The target is an Ig-like domain-containing protein from Amphimedon queenslandica.

Target sequence: MQSKMLLQIFFLQLFQFIYSAEITVQPVSINTTLNSTVVFSCEATADELTFRVNNTPATNGAAMDKGFSVTTSGSGGTRSAELQAIAYEHNNNTEIRCRASTDDPPQIVFSDTAILMIQG

Starting minibinder: SRKELLKEKKEELKILKGIHSILKKMVKQADQNNASEKDQLKIKSAAQGVLKLIQTTEIEIAILEQ

The predicted pose of the binder on its target:
């Protein structure tokens, strides 16, 4: 009984290093028209997935005041996130990244940078 | 006694879970306050350490309940 339980504990500890944060779908730059609404998408294996806009958390009040909104979905180890962005003039050339994190092991991983561009 | 040790381990588990909850809240607050990723990882590493203690305590309780 105890040796079977100890073996099970050993295997659980051995497998804990398989899981790591990874961006599986990168956000893509979007070129759009003034005052339109667009959506940036990201997917990852992670415990939490969100966005940064000009290196500010997209859930921060300052980002929300500028017209950014985040929704996150998914279950298990696979997460999906969407950043809704309004192409206000002051948002031209905004740098957008996904931030994926895990708790065990503790990790933080960023996507490549996507740009919100407003046509001429 | 086994019954007394089991009670003590369950009380320890409750305390550890409370500490883990606080550390998880601290990570969220640090992110909202634009703390560096380095500082956020320090808090997350502390939370992982407490999670390991929780797991060990849960194993000890399971053994005692056999």
């Amino acid at each position: 009984m105890q040796s079977k339980m100890l073996l099970q504990i050993f295997f659980l500890q051995l497998f804990q290093f398989i899981y790591s944060a990874e961006i599986t779908v990168q956000p893509v730059s979007i070129n759009t028209t003034l005052n339109s609404t667009v959506v940036f998408s990201c997917e990852a294996t992670a415990d939490e997935l969100t966005f940064r806009v000009n290196n500010t958390p997209a859930t921060n009040g300052a980002a929300m005041d500028k017209g950014f909104s985040v929704t996150t979905s998914g279950s298990g180890g696979t997460r999906s996130a969407e950043l809704q962005a309004i192409a206000y003039e002051h948002n031209n050339n905004t740098e957008i990244r996904c931030r994926a994190s895990t708790d065990d092991p503790p990790q933080i991983v960023f996507s490549d940078t996507a740009i919100l561009m407003i046509q001429g | 006694s086994r019954k007394e040790l089991l009670k003590e381990k369950k009380e320890e588990l409750k305390i550890l879970k409370g500490i883990h909850s606080i550390l998880k809240k601290m990570v969220k607050q640090a992110d909202q306050n634009n703390a560096s990723e380095k500082d956020q990882l320090k808090i997350k590493s502390a939370a992982q350490g407490v999670l390991k203690l929780i797991q060990t305590t849960e194993i000890e309780i399971a053994i005692l309940e056999q």

Nothing was tested at the bench, so the structures and all changes in binding are model predictions.

The first candidate carried K44R, in the binder's second helix, and predicted affinity fell sharply. Lys44 had formed a salt bridge with target Asp103, hydrogen-bonded to the Thr102 backbone and rested against Pro106 and Ile108. With arginine, the model could not place the binder reliably. The charge was unchanged, so the bulkier guanidinium group may have fitted poorly.

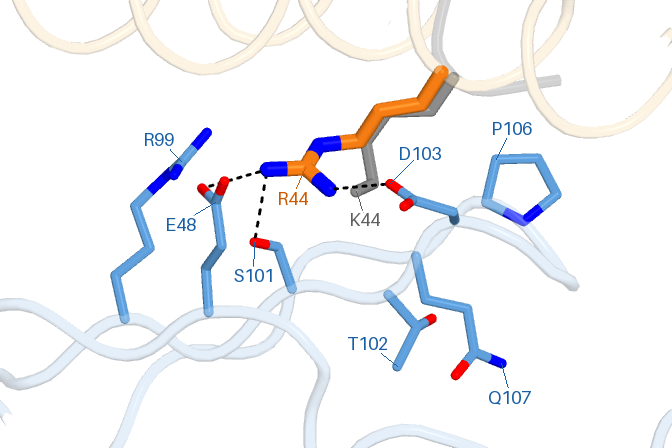
K44R near target Thr102, Asp103 and Pro106, with the old side chain gray, the new one orange and target residues blue. Each close-up shows one of several predicted models, with close polar atoms joined by dashes; the text goes by what most predictions agree on, which may be fewer bonds.

K44L, at the same position, brought a large increase in predicted affinity. Leucine gave up lysine's polar bonds but nestled against target Asp103, Pro106 and Ile108, suggesting that this site suits a compact hydrophobic group. Elsewhere, binder His20 gained a hydrogen bond to target Asp103, and binder Lys24 a salt bridge to target Asp47. This candidate became the incumbent.

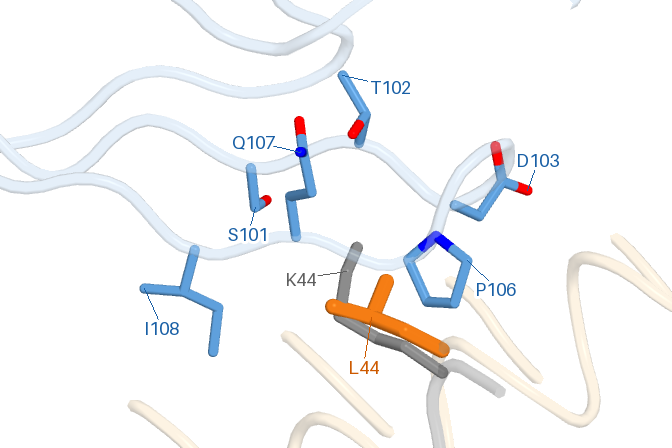
K44L beside target Asp103, Pro106 and Ile108.

With L51M, further along the second helix, predicted affinity decreased. Leu51 had leaned on target Asp104, whereas methionine found no lasting contact, perhaps because its flexible chain did not settle there. Leucine stayed.

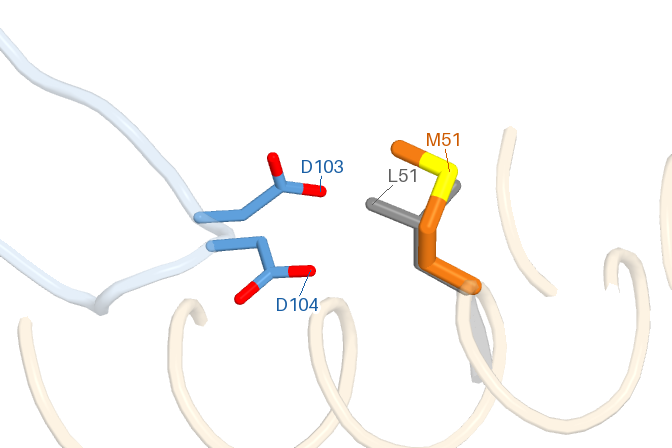
L51M near target Asp103 and Asp104.

A47I also lowered predicted affinity and was dropped. Both side chains touched target Asp103 from the second helix, but with isoleucine, binder His20 lost its hydrogen bond to that aspartate and binder Lys24 swapped target Asp47 for Glu48. The extra bulk may have disturbed the neighboring contacts.

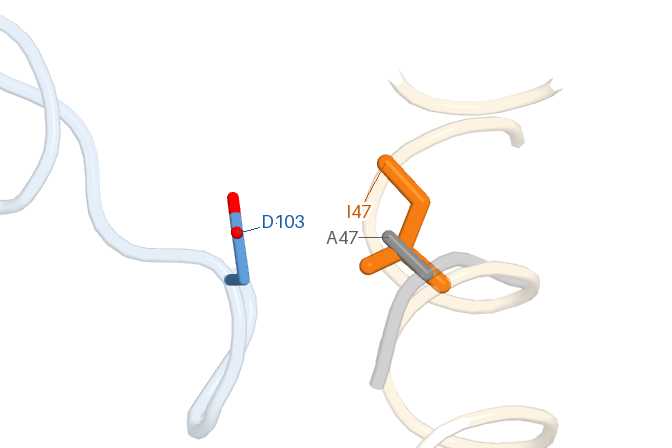
A47I next to target Asp103.

The next candidate paired Q40N with S45T in the second helix, and predicted affinity dropped steeply. Gln40 had hydrogen-bonded to target Arg99 and lain against Ile108, while Ser45 only grazed target Pro106. No dependable binding pose emerged. Asparagine might be too short to reach Arg99, but neither mutation was tested alone, and both were discarded.

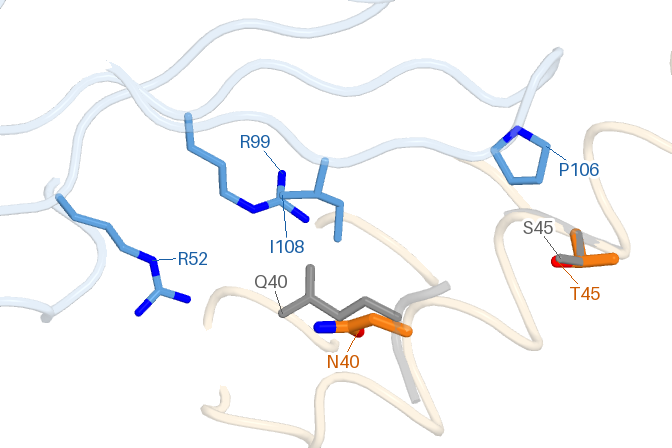
Q40N and S45T laid onto the earlier pose, near target Arg99, Pro106 and Ile108.

Predicted affinity went down with Q48K. Gln48, in the second helix, had touched target Asp103, Asp104 and Pro106 and hydrogen-bonded to Asp104. Lysine made a salt bridge with Asp104 but left Asp103, and binder Asn34 lost a hydrogen bond to target Arg52. The new charge pair apparently did not repay those losses, so glutamine remained.

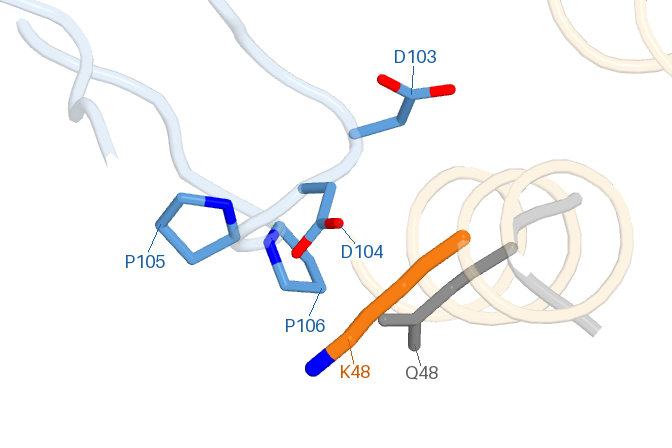
Q48K with target Asp103, Asp104 and Pro106.

D31H, at the end of the first helix, increased predicted affinity. Asp31 had formed salt bridges with target Arg52 and Arg99. Histidine instead hydrogen-bonded to Arg52 and lay against Pro57 and Arg99. A flat, polar ring may complement this surface better than a carboxylate, despite the nearby positive charges. The candidate took over as the incumbent, carrying K44L and D31H.

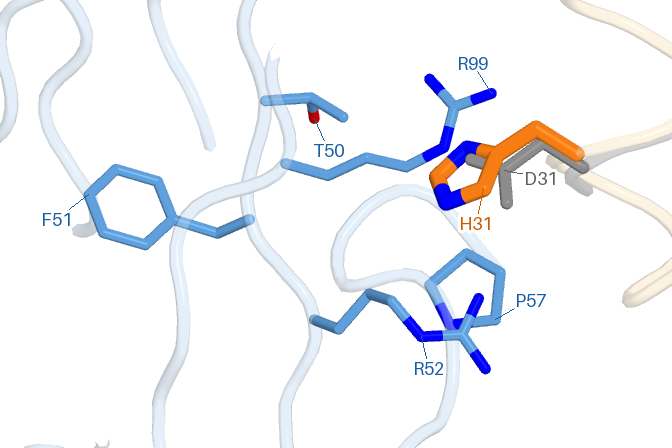
D31H among target Arg52, Pro57 and Arg99.

Combining S21A in the first helix with L51W in the second decreased predicted affinity. Neither residue at position 21 held a steady target contact. Tryptophan reached target Gln16, Pro105 and Pro106, where leucine had met Asp104. However, the binder shifted: its His20 and Lys24 lost their polar bonds to target Asp103, and Lys24 also parted from target Asp47. Those losses may have outweighed the broader packing. The pair was not kept.

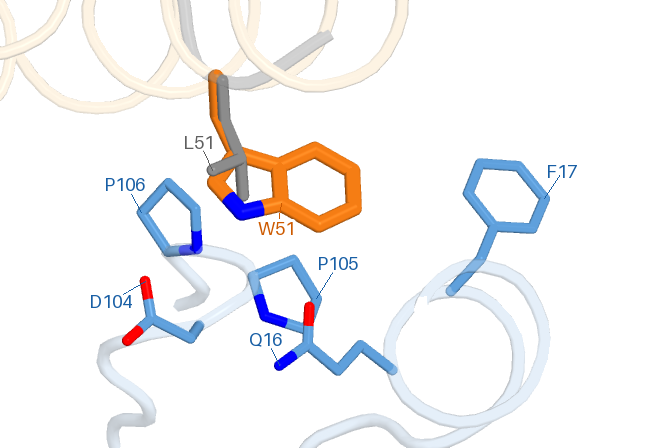
L51W near target Gln16, Pro105 and Pro106, with the old binder laid onto the new pose.

A47P caused a large decrease in predicted affinity. Alanine had sat against target Asp103, but the proline candidate had no trustworthy pose and was set aside. Proline lacks the amide hydrogen needed for helical hydrogen bonding, so it probably distorted the binder's second helix.

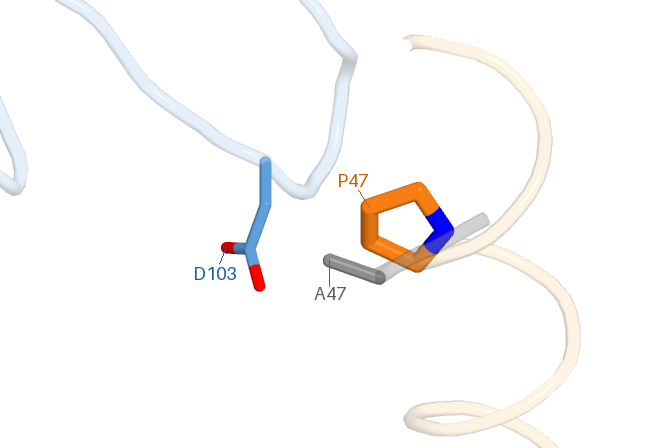
A47P laid onto the earlier pose, beside target Asp103.

When H20L in the first helix was combined with L51W, predicted affinity rose substantially. His20 had hydrogen-bonded to target Asp103, whereas leucine only brushed Pro106. Tryptophan again covered target Gln16, Pro105 and Pro106, and this time also hydrogen-bonded to Asp104. The binder shifted, its Lys24 gaining a bond to the target's Asp103 backbone and its His31 engaging target Arg52 more fully, while salt bridges to target Asp47 and Glu48 disappeared.

Since L51W had fared differently alongside S21A, removing His20 may have let the indole settle more favorably, although neither mutation was tested alone. Both joined K44L and D31H in the new incumbent.

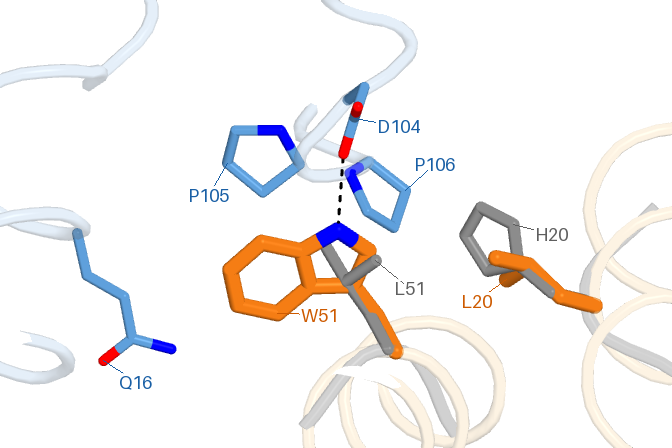
L51W and H20L near target Gln16, Asp104, Pro105 and Pro106, with the old binder laid onto the new pose.

I59V left predicted affinity essentially unchanged. Late in the second helix, isoleucine had touched target Leu12, and valine touched Ile9 instead. One hydrophobic contact seemed to substitute for another, and the incumbent stood.

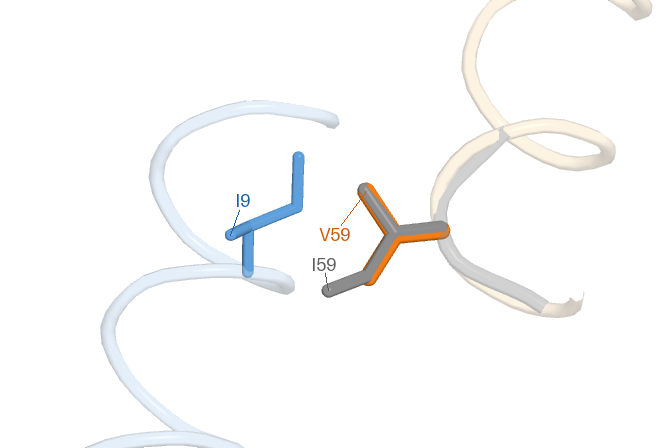
I59V beside target Ile9, with the old binder laid onto the new pose.

E37D, at the start of the second helix, likewise made little difference to predicted affinity. Aspartate preserved glutamate's salt bridge with target Arg97 and its contact with Phe110, suggesting that either acid can serve here. Glu37 was retained.

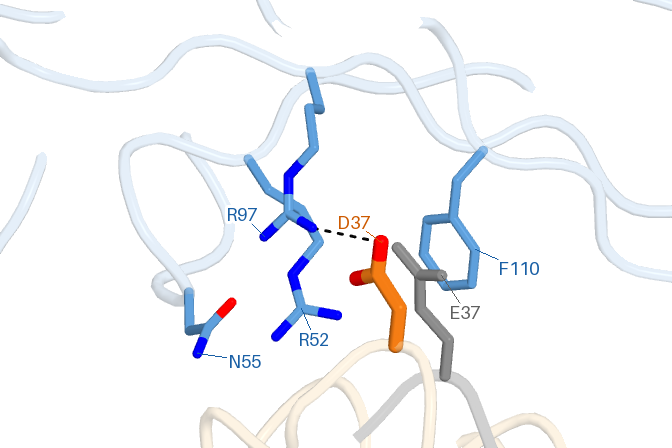
E37D with target Arg97 and Phe110.

For N34Y, in the loop between the binder's helices, predicted affinity declined. Asparagine had touched target Thr56, and tyrosine reached both Thr56 and Pro57. The added contact does not explain the decrease, and the mutation went no further.

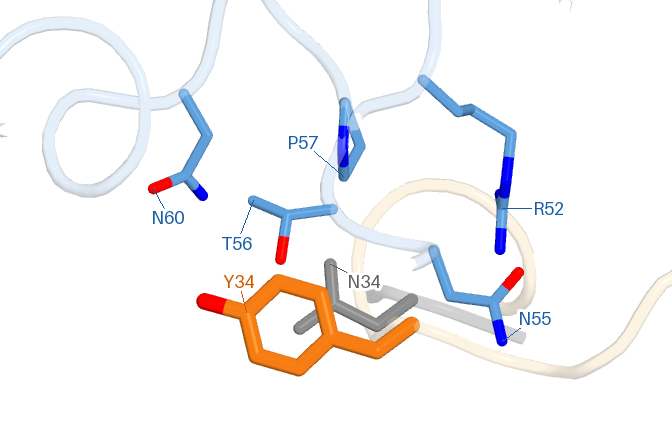
N34Y near target Thr56 and Pro57.

H31E cut predicted affinity heavily, so histidine stayed. Glutamate formed salt bridges with target Arg52 and Arg99 and still touched Pro57 and Arg99, but lacked histidine's packing on Arg52 and its backbone hydrogen bond to that residue. As with the original aspartate, charge pairing seemed a poor substitute for the ring's fit.

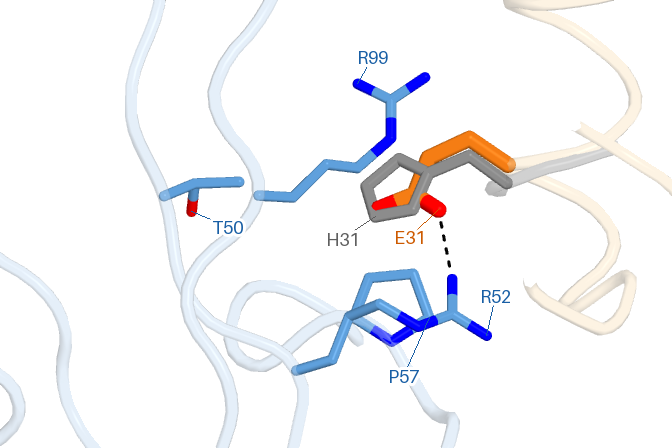
H31E among target Arg52, Pro57 and Arg99.

Together, N34D and Q48P produced a steep decrease in predicted affinity. In the loop, aspartate kept asparagine's contact with target Thr56, added a hydrogen bond to it and touched Asn55. Proline lost glutamine's packing on target Pro106 and its hydrogen bond to that residue's backbone. Binder Lys24 also lost its salt bridge to target Asp103, and binder Trp51 its bond to target Asp104. A proline in mid-helix is the likelier cause, but the mutations were not separated, and neither was kept.

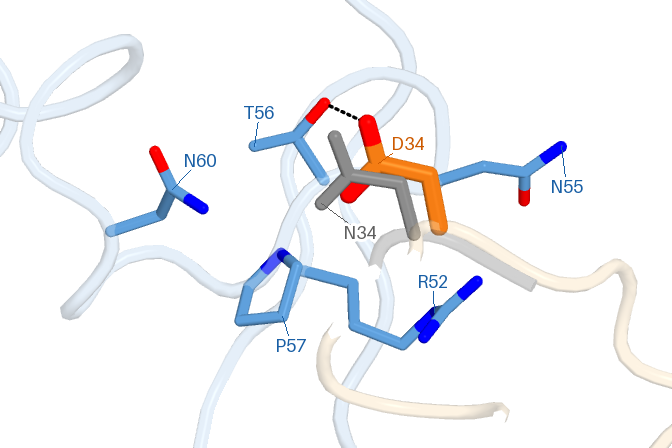
N34D beside target Asn55, Thr56 and Pro57.

Predicted affinity decreased with K24N, in the first helix. Asparagine kept lysine's packing and backbone hydrogen bond at target Asp103 but could not form the salt bridge. Binder Lys28 picked up a bridge to Asp103, apparently without compensating, and contacts with target Arg97 and Phe110 thinned. Lys24 remained.

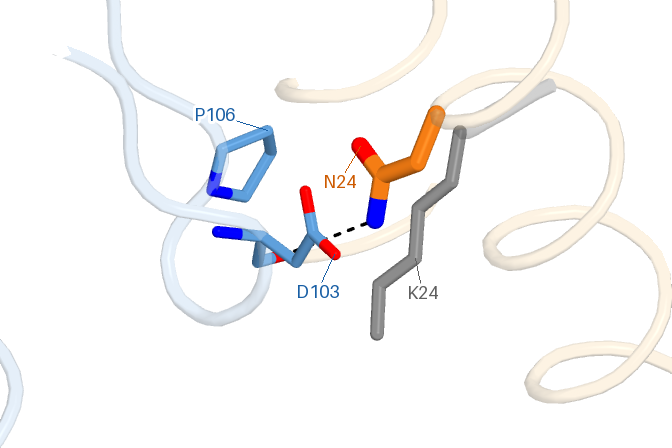
K24N near target Asp103 and Pro106.

E37F with Q40Y, both in the second helix, sent predicted affinity far down. Glu37 had paired with target Arg97 and touched Phe110, while Gln40 had hydrogen-bonded to target Arg99. The aromatic candidate could not be docked with any certainty and was discarded. Lost polar partners or crowding could be responsible, and the effect cannot be assigned to either mutation.

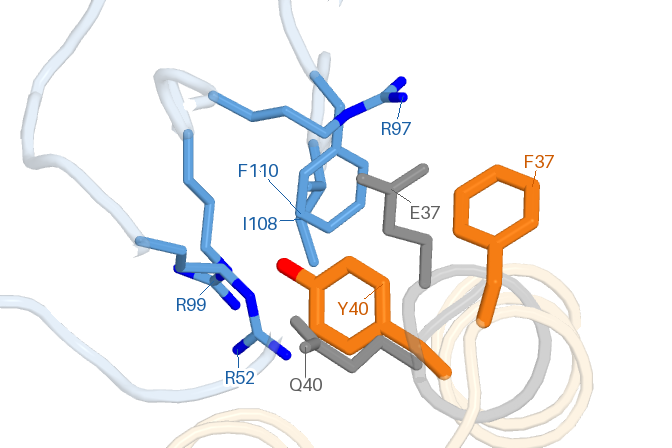
E37F and Q40Y laid onto the earlier pose, near target Arg97, Arg99 and Phe110.

With H31S, predicted affinity decreased greatly. Serine still hydrogen-bonded to target Arg52 but lost histidine's packing against Arg52, Pro57 and Arg99, along with the backbone bond. A small polar group apparently could not replace the ring, and the incumbent held.

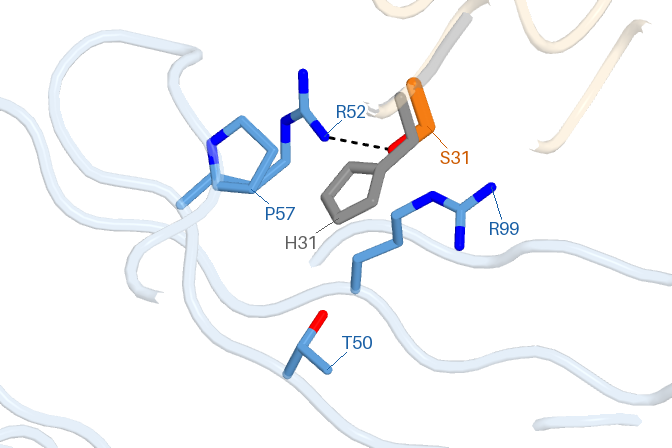
H31S with target Arg52, Pro57 and Arg99.

The best design overall carried H20L, D31H, K44L and L51W. It had a confidently modelled interface and much higher predicted affinity than the starting minibinder.

Final sequence: SRKELLKEKKEELKILKGILSILKKMVKQAHQNNASEKDQLKILSAAQGVWKLIQTTEIEIAILEQ

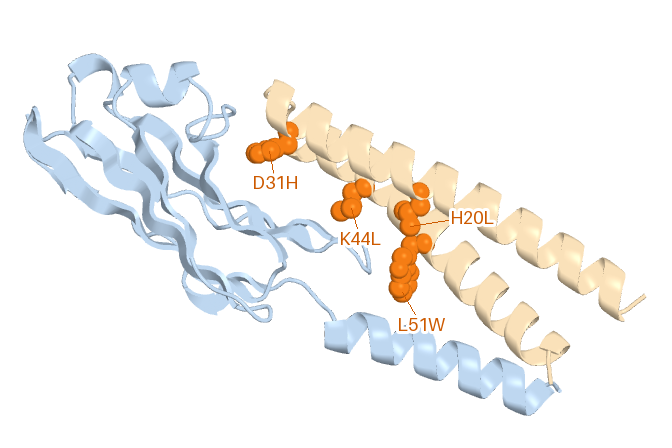
The final complex, with the target pale blue, the binder pale orange and side chains that differ from the start as orange spheres.

Against the target's stretch from Asp103 to Ile108, the predictions favored hydrophobic packing supported by polar bonds. On the binder, that meant compact leucine at 44, a positive lysine at 24 facing target Asp103, small alanine at 47 and glutamine at 48. Tryptophan at 51, spread over target Pro105 and Pro106, was favored when accompanied by leucine at 20.

On the target's arginine-rich face, the predictions favored a histidine ring at binder position 31 against Arg52, Pro57 and Arg99, and accepted either acid at 37 opposite Arg97. Binder Gln40 supplied a hydrogen bond to target Arg99, though its importance was never isolated. At the edge of the interface, binder position 59 tolerated isoleucine or valine.

The predictions argued against proline within the second helix, arginine at 44, isoleucine at 47, methionine at 51, tyrosine at 34, acids or serine at 31, and paired aromatics at 37 and 40. They also discouraged choosing side chains by charge alone, since mutations at 31 and 48 that created salt bridges decreased predicted affinity.